Researcher: The target is a dinitrogenase iron-molybdenum cofactor biosynthesis domain-containing protein from Thermoanaerobacteraceae: MRIAATITEKGYIEKLPDGPHIVIFDTEKNQTEKYDNPGYHLEENRRSTVVDFLFEKNVDVVITVPEAFCSISYGKARQKGLKFIRLKESMPYEEVIKDLSSHLERLTDNIPEDELFKRI

The starting binder is a nanobody: QVQLVETGGGLVQPGGSLRLSCTASGFTGNIIVATWYRQAPGKQRELVAVIDGLRGTTNYTDSVRGRFTISRDNTKNMVYLQMNSLKPEDTAVYYCNVNVRSSWGQGTQVTVSS

Backbone model:
Amino acid sequence: MRIAATITEKGYIEKLPDGPHIVIFDTEKNQTEKYDNPGYHLEENRRSTVVDFLFEKNVDVVITVPEAFCSISYGKARQKGLKFIRLKESMPYEEVIKDLSSHLERLTDNIPEDELFKRI
Amino acid sequence: QVQLVETGGGLVQPGGSLRLSCTASGFTGNIIVATWYRQAPGKQRELVAVIDGLRGTTNYTDSVRGRFTISRDNTKNMVYLQMNSLKPEDTAVYYCNVNVRSSWGQGTQVTVSS
Repeated sequence: MRIAATITEKGYIEKLPDGPHIVIFDTEKNQTEKYDNPGYHLEENRRSTVVDFLFEKNVDVVITVPEAFCSISYGKARQKGLKFIRLKESMPYEEVIKDLSSHLERLTDNIPEDELFKRI
Repeated sequence: QVQLVETGGGLVQPGGSLRLSCTASGFTGNIIVATWYRQAPGKQRELVAVIDGLRGTTNYTDSVRGRFTISRDNTKNMVYLQMNSLKPEDTAVYYCNVNVRSSWGQGTQVTVSS
């Protein structure tokens, strides 16, 4: 199982395009991979570009915060079969991985509409 | 709180078989990931077998491939390791884990000796 998050420089989980790094935890290898976030510096299609990258890296699960996805990027993630660990707020990535079993109990196929990013 | 209890270890002759069981007591969800590890005296704990329930795959370390079979029963919150064609080098304490928990059970001793 490959579990991804966008993180800040300090290692806090952020909205999909709003952190400079993407980390992927591989449960079989017991390893974390770290990548530059391809959506971080973009002006358009930021979330959608990150979803394409996650699919290319064989990601199964994304750790999210509110507004991590918009309706378009969420729709793409659903079509690609991504699952979600939905946090109520930002927290350290290391703390999520340390207690991953608790978060896997909240594994879901859905993000509520009120947690999607909406343009004004 | 989830507690892991390994059972089914013992003394067995080379070429023999054992079935290890792992009970995840207090666990109410599905076992999505299940693993077996082993630790021989003076060695580091090593991965033996894994189930990835999300991908529907199993994997084994090379030294046990074809001899050991990992399985699970979510209705009983049980994980199993069927060990066939046992060798002296399989002698270790065996530990299970479910859903990548940070805590460990006490393990179960497997000793393969003539």

Where does it sit?

Modeller: Around the target's Met1, on a surface that includes loop residues Thr27, Glu28, Asn58, Asp60 and Leu107, strand residue Lys83, and helical residues between Lys98 and Glu105. All structures and effects on binding are computed rather than measured, reflecting how a structure prediction judges the interface. Numbering runs sequentially along each chain, with no antibody scheme.

Researcher: In the binder's CDR2, Arg55 forms a salt bridge with target Asp60, hydrogen-bonds to the Asn58 backbone and lies against the like-charged Arg2. Does Arg55→Ser make a better binder?

Modeller: No, it is predicted to be a poorer one, with no reliable pose. Serine is probably too short to reach Asp60. The starting design remains our reference, the best so far.

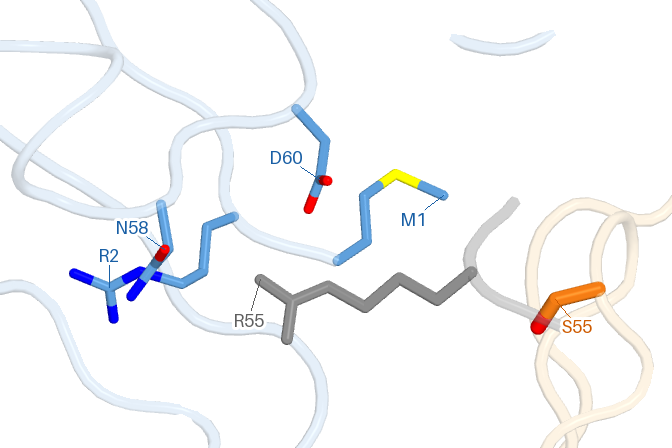
Arg55→Ser overlaid on the reference pose, with the old side chain gray, the new one orange, and target Met1, Arg2, Asn58 and Asp60 blue. Throughout, dashed lines are the polar contacts of just the one model drawn; the text goes by what most predictions agree on, which may be fewer bonds.

Researcher: Asn99 in CDR3 touches target Ser101 and Leu104, sharing a backbone hydrogen bond with the serine. Could Asn99→Phe cost some grip?

Modeller: Yes, the predicted grip loosens. The variant's placement is uncertain, but a bulky ring may not fit where the backbones approach so closely.

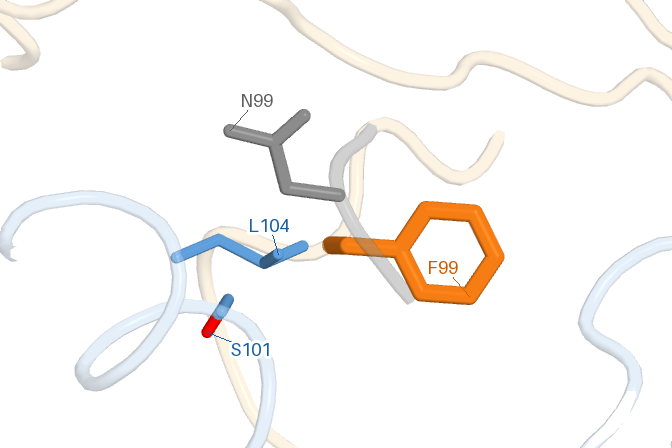
Asn99→Phe overlaid on the reference pose, beside target Ser101 and Leu104.

Researcher: Asp52 in CDR2 contacts target Met1, hydrogen-bonds to its backbone and sits near Glu28. Does Asp52→Asn leave binding unchanged?

Modeller: No, predicted binding goes up. Asn52 hydrogen-bonds to target Asp60 instead, while binder Leu54 trades Asp60 for Leu107 and binder Arg55 leaves Arg2. The neutral amide likely relieves repulsion from the acidic target residues and supplies a hydrogen-bond donor. This becomes the reference.

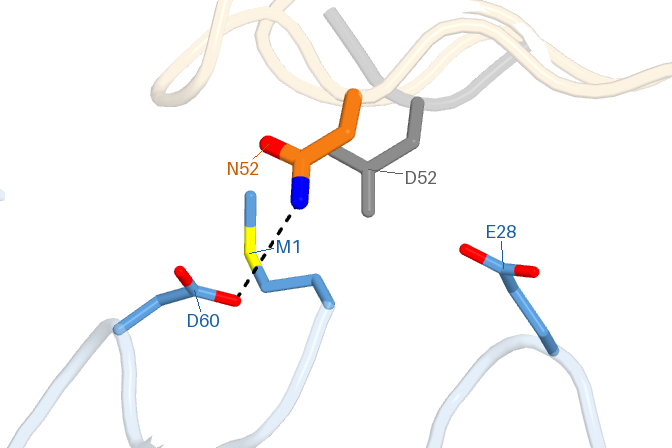
Asp52→Asn with target Met1, Glu28 and Asp60.

Researcher: In CDR3, Asn99 now rests against target Ser101, and Val100 against target Thr27 and Leu100. Which way does binding move with Asn99→His plus Val100→Ile?

Modeller: Sharply downward in the prediction, with no dependable pose. Both side chains grow, so crowding is plausible, but neither can be blamed alone.

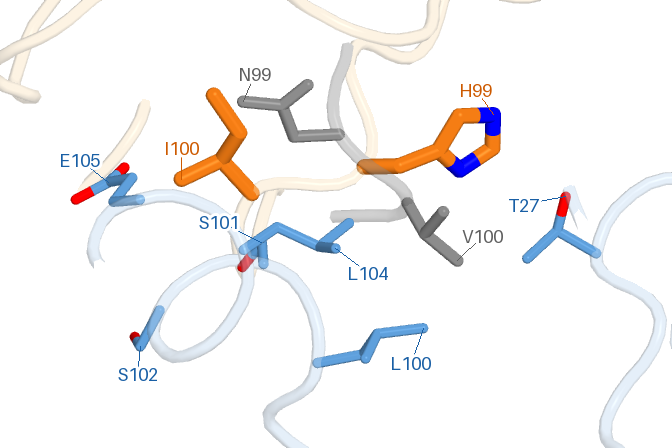
Asn99→His and Val100→Ile overlaid on the reference pose, near target Thr27, Leu100, Ser101 and Leu104.

Researcher: Binder Asn52 and Arg55 both hold target Asp60, and binder Asn99 meets Ser101. Is a variant with Asn52→His, Arg55→Gln and Asn99→Ser a better binder?

Modeller: No, it is modelled as far poorer, and its position is unresolved. Replacing both partners of Asp60 is a likely cause, though the mutation at 99 may contribute.

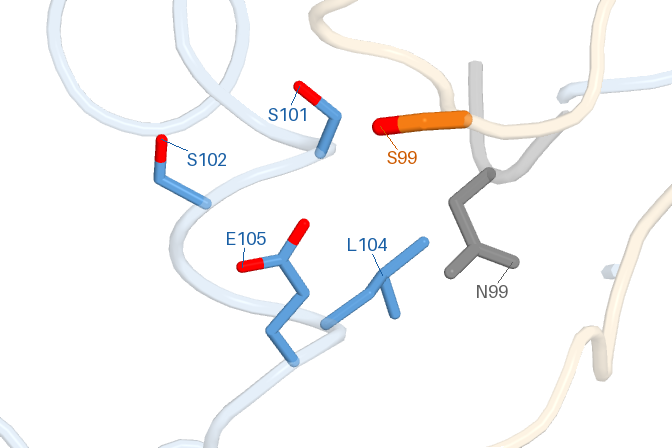
Asn99→Ser overlaid on the reference pose, near target Ser101, Leu104 and Glu105.

Researcher: In CDR1, Ile31 has no lasting contact and Ile32 leans on target Met1. Could Ile31→Glu with Ile32→Val weaken the grip?

Modeller: Yes, the computed grip loosens greatly, and no trustworthy pose emerges. The added negative charge may be unwelcome near target Glu105, but this pair doesn't separate that from the shortening at 32.

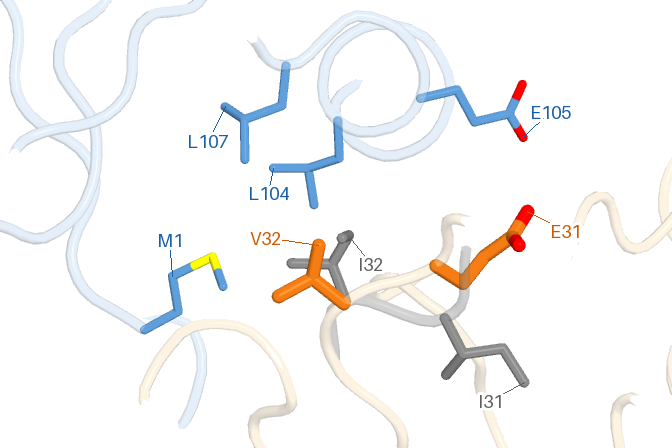
Ile31→Glu and Ile32→Val overlaid on the reference pose, near target Met1, Leu104, Glu105 and Leu107.

Researcher: Val33 in CDR1 touches target Met1, while Gly53 and Gly56 in CDR2 have no consistent partners. Do Val33→Leu, Gly53→Ala and Gly56→Ser together leave binding as it is?

Modeller: No, predicted binding rises, and all three enter the reference. Leu33 still touches Met1 and the other two remain free, so the contacts don't explain the gain. Snugger packing or a less flexible CDR2 could be responsible.

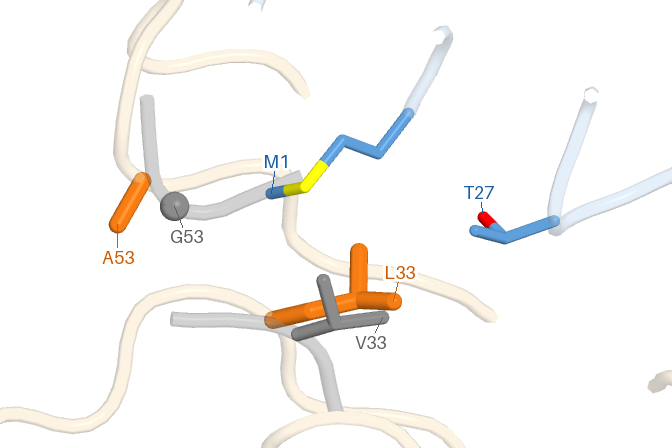
Val33→Leu and Gly53→Ala with target Met1 and Thr27.

Researcher: The binder's Ser102, in CDR3, makes no regular contact. In which direction does Ser102→Asp shift binding?

Modeller: Neither, as the prediction is about the same. The aspartate only grazes target Lys98, apparently too little for the opposite charges to matter. The reference keeps serine.

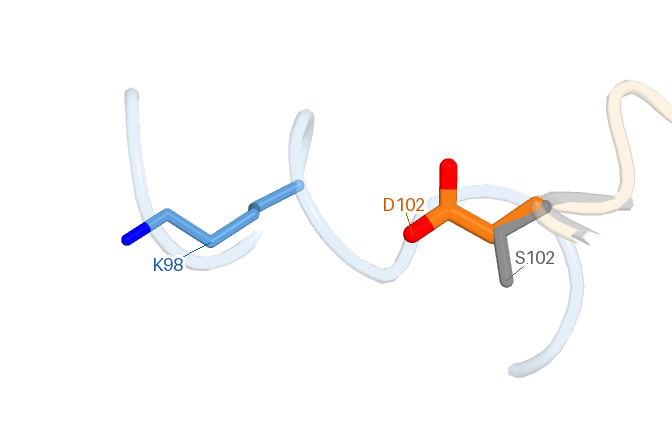
Ser102→Asp with target Lys98.

Researcher: Leu54 in CDR2 nestles against target Met1, Lys83 and Leu107. Is the Leu54→Val version a better binder?

Modeller: No, they are predicted to be on par, so leucine stays. Valine keeps Met1 and Lys83 and exchanges Leu107 for Asp60. Binder Phe27 and Asn99 also pick up target Glu105 and Ser101, respectively, perhaps offsetting the shorter reach.

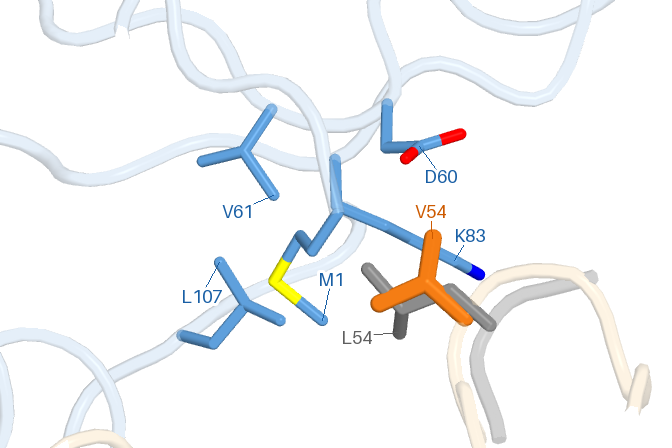
Leu54→Val with target Met1, Asp60, Lys83 and Leu107.

Researcher: Binder Ile32 and Leu33 both touch target Met1, and binder Val100 meets Thr27 and Leu100. Could Ile32→Val, Leu33→Asp and Val100→Leu cost some grip?

Modeller: No, the modelled grip stays about as before, and none is carried forward. Those contacts survive, binder positions 32 and 100 add target Leu104, and binder Arg55 settles against Asn58. Preserved packing may explain the tolerance, although gains and losses could be cancelling.

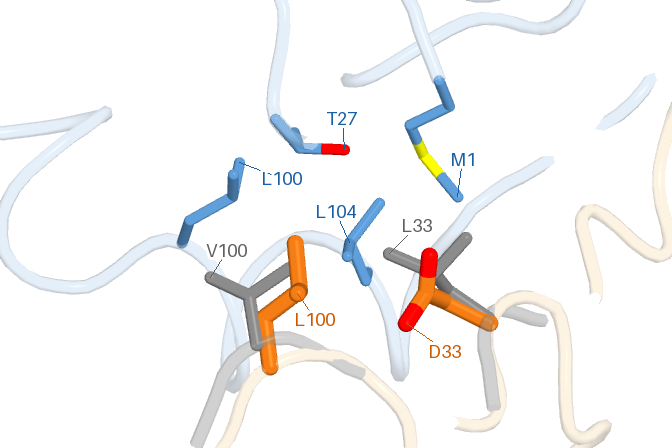
Val100→Leu and Leu33→Asp with target Met1, Thr27, Leu100 and Leu104.

Researcher: Binder Ile32 and Leu54 share target Met1, with Leu54 also reaching Lys83 and Leu107. Do Ile32→Leu and Leu54→Ile leave binding unchanged?

Modeller: No, computed binding falls steeply. Ile54 keeps the same partners, but Leu32 leaves Met1 for target Leu107. These mutations alter branching without altering size, which suggests that shape matters around Met1, though neither is isolated.

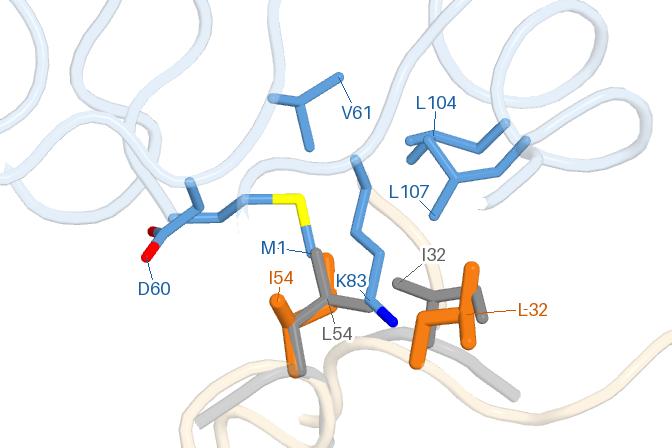
Ile32→Leu and Leu54→Ile with target Met1, Lys83, Leu104 and Leu107.

Researcher: Val50 in CDR2 touches target Glu28, and Arg55 holds target Asn58 and Asp60. Arg101 in CDR3 contacts target Ser101 and forms a salt bridge with Glu105. Where does binding go with Val50→Asn, Arg55→Thr and Arg101→His?

Modeller: Far downward, by prediction, with no convincing placement. Giving up both salt-bridging arginines is a plausible cause, and Arg55 has already looked sensitive alone.

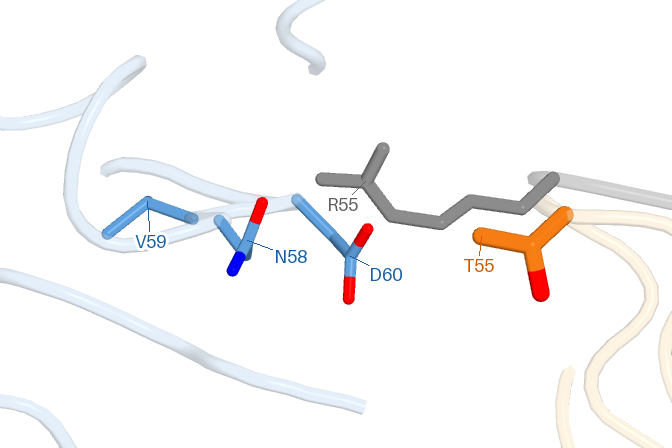
Arg55→Thr with target Asn58, Val59 and Asp60.

Researcher: Binder Leu54 lies on target Met1, Lys83 and Leu107, and binder Val100 on Thr27 and Leu100. Does Leu54→Gln with Val100→Leu give a better binder?

Modeller: No, a much poorer one is expected, and its pose is unsettled. Leucine at 100 is tolerated in another combination, so suspicion falls on putting polar glutamine against a largely hydrophobic patch. That remains an inference.

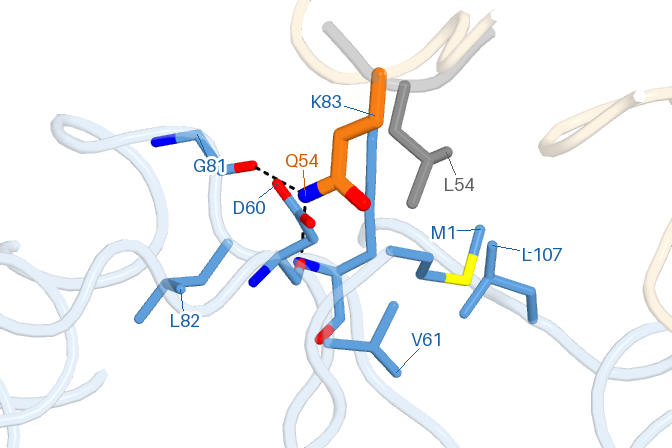
Leu54→Gln with target Met1, Val61, Lys83 and Leu107.

Researcher: Binder Arg55 engages both target Asp60 and the Asn58 backbone. Could Arg55→Lys reduce the grip?

Modeller: Yes, the predicted grip slackens. Lysine keeps the salt bridge but loses the backbone hydrogen bond, while binder Asn99 regains target Ser101. Charge alone seems insufficient: arginine's broad guanidinium group can serve both partners at once.

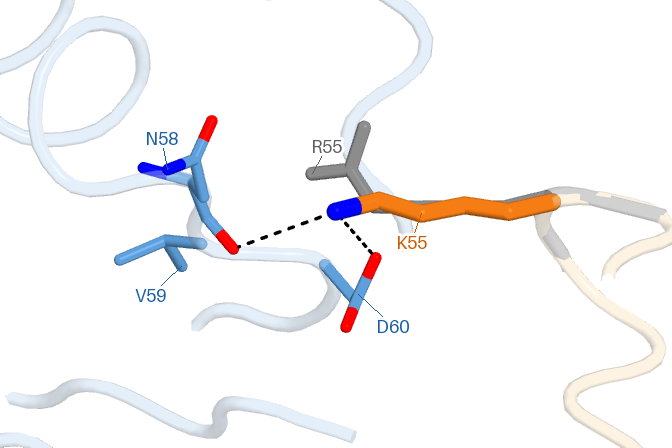
Arg55→Lys with target Asn58, Val59 and Asp60.

Researcher: Binder Arg101 touches target Ser101 and pairs with Glu105, while binder Ser102 has no stable partner. Do Arg101→Ala and Ser102→Asn leave binding where it is?

Modeller: No, modelled binding goes up, making this the reference. Ala101 only brushes target Ser101, but Asn102 hydrogen-bonds to the backbone of target Lys98. Binder Thr28 now hydrogen-bonds to Glu105 and binder Ile32 reaches Leu104, while binder Asn59 loses its hydrogen bond to Glu28. The new contacts apparently outweigh the losses, salt bridge included, and the credit belongs to the pair.

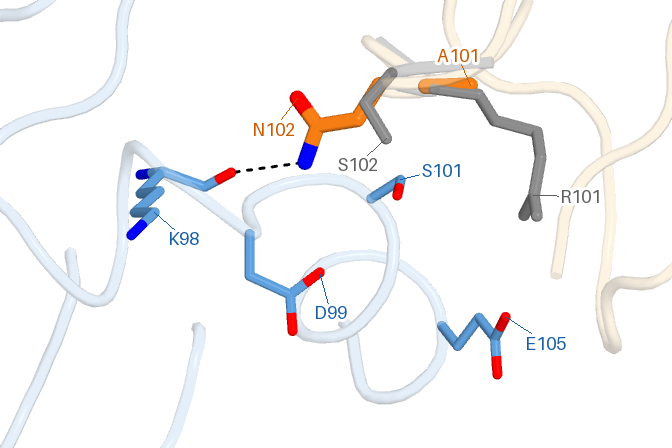
Arg101→Ala and Ser102→Asn with target Lys98, Ser101 and Glu105.

Researcher: In this reference, binder Arg55 lies against target Asn58 and Asp60, with its hydrogen bond and salt bridge intact. Which direction does Arg55→Lys take binding here?

Modeller: Downward again in the prediction. Lysine holds Asp60 but lets go of Asn58, supporting the idea that arginine's value includes that backbone contact.

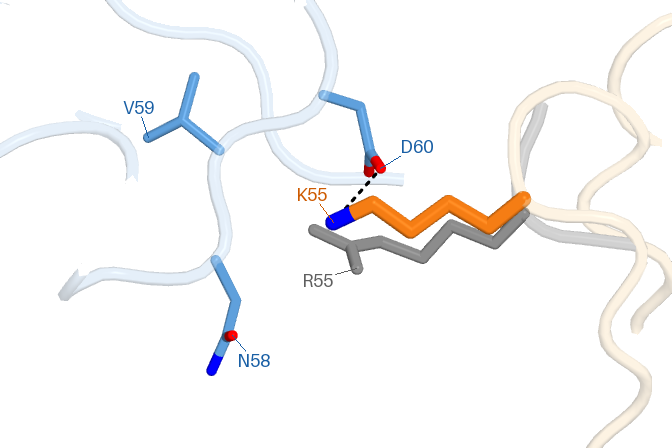
Arg55→Lys in the updated reference, with target Asn58, Val59 and Asp60.

Researcher: Binder Leu33 now touches target Met1 and Thr27, and Asn59 in CDR2 just skims target Glu28. Is Leu33→Tyr with Asn59→Arg a better binder?

Modeller: No, they are computed to be about level, so the reference stands. Tyr33 keeps the packing and hydrogen-bonds to Thr27 and the Met1 backbone, and Arg59 forms a salt bridge with Glu28. However, binder Ile32 loses Met1. That loss, or the cost of stripping water from polar groups, may cancel the gains.

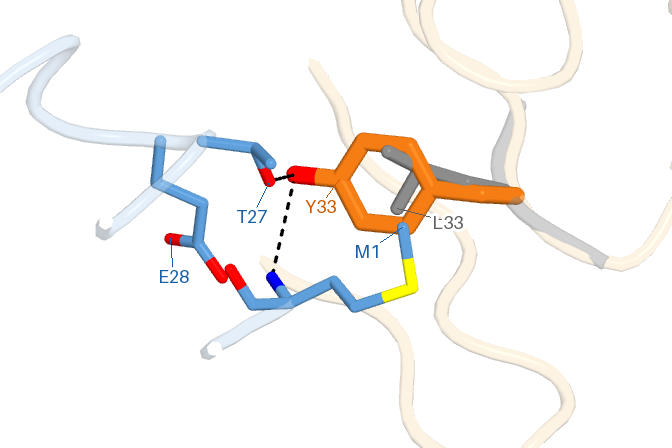
Leu33→Tyr with target Met1, Thr27 and Glu28.

Researcher: Binder Val50 rests against target Glu28. Could Val50→Phe cost the binder some grip?

Modeller: Yes, the predicted grip loosens severely. Phe50 still touches Glu28, but binder Asn52 loses its hydrogen bond to target Asp60. The larger ring probably nudges CDR2 out of position.

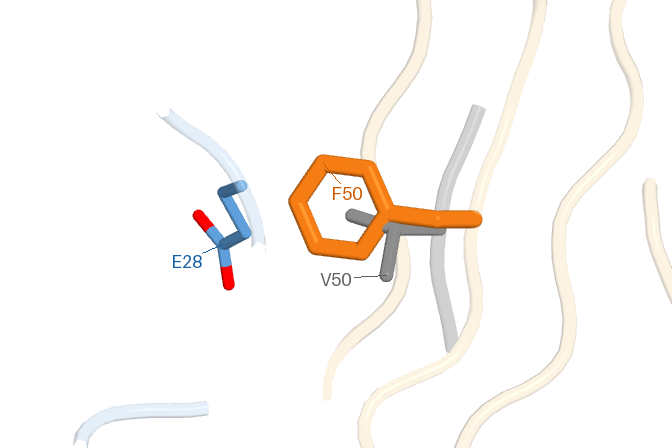
Val50→Phe with target Glu28.

Researcher: Which design is best overall?

Modeller: The one carrying Val33→Leu, Asp52→Asn, Gly53→Ala, Gly56→Ser, Arg101→Ala and Ser102→Asn. It is predicted to bind far better than the start, with a confidently modelled interface: QVQLVETGGGLVQPGGSLRLSCTASGFTGNIILATWYRQAPGKQRELVAVINALRSTTNYTDSVRGRFTISRDNTKNMVYLQMNSLKPEDTAVYYCNVNVANSWGQGTQVTVSS

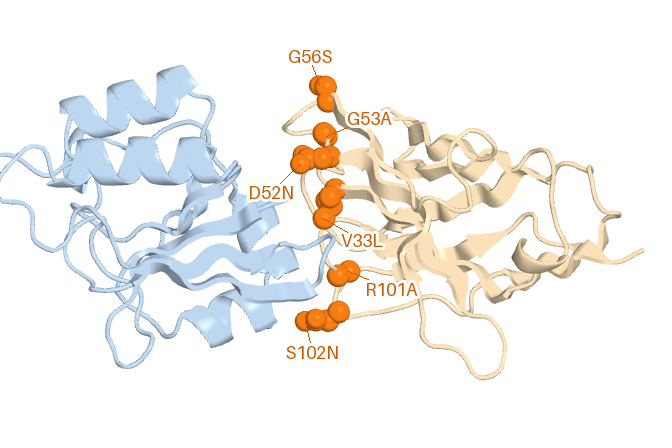
The final complex, with the target pale blue, the binder pale orange and side chains that differ from the start as orange spheres.

Researcher: What does this target want from a binder?

Modeller: The predictions favor hydrophobic packing around target Met1, bordered by well-placed polar contacts. At target Asp60, they prefer a neutral hydrogen-bond donor, binder Asn52, alongside Arg55, which also reaches the target's Asn58 backbone. Single mutations support both choices.

Binder Ile32, Leu33 and Leu54 surround Met1, with valine acceptable at 54 and varied side chains tolerated at 33 in combinations. A compact Val50 suits the space beside target Glu28, and an aliphatic residue at binder position 100 covers target Thr27 and Leu100. Binder Ala101 and Asn102 are favored together, with Asn102 bonding to the target's Lys98 backbone and binder Thr28 to Glu105.

The predictions argue against aspartate at binder position 52, phenylalanine at 50 or 99, and replacing Arg55, even with lysine. Less certainly, because the mutations come in combinations, they disfavor an acid at 31, a polar residue at 54, and swapping the branching at 32 and 54 together. Extra hydrogen bonds and salt bridges do not by themselves ensure better predicted binding, so weigh each against the contacts it displaces.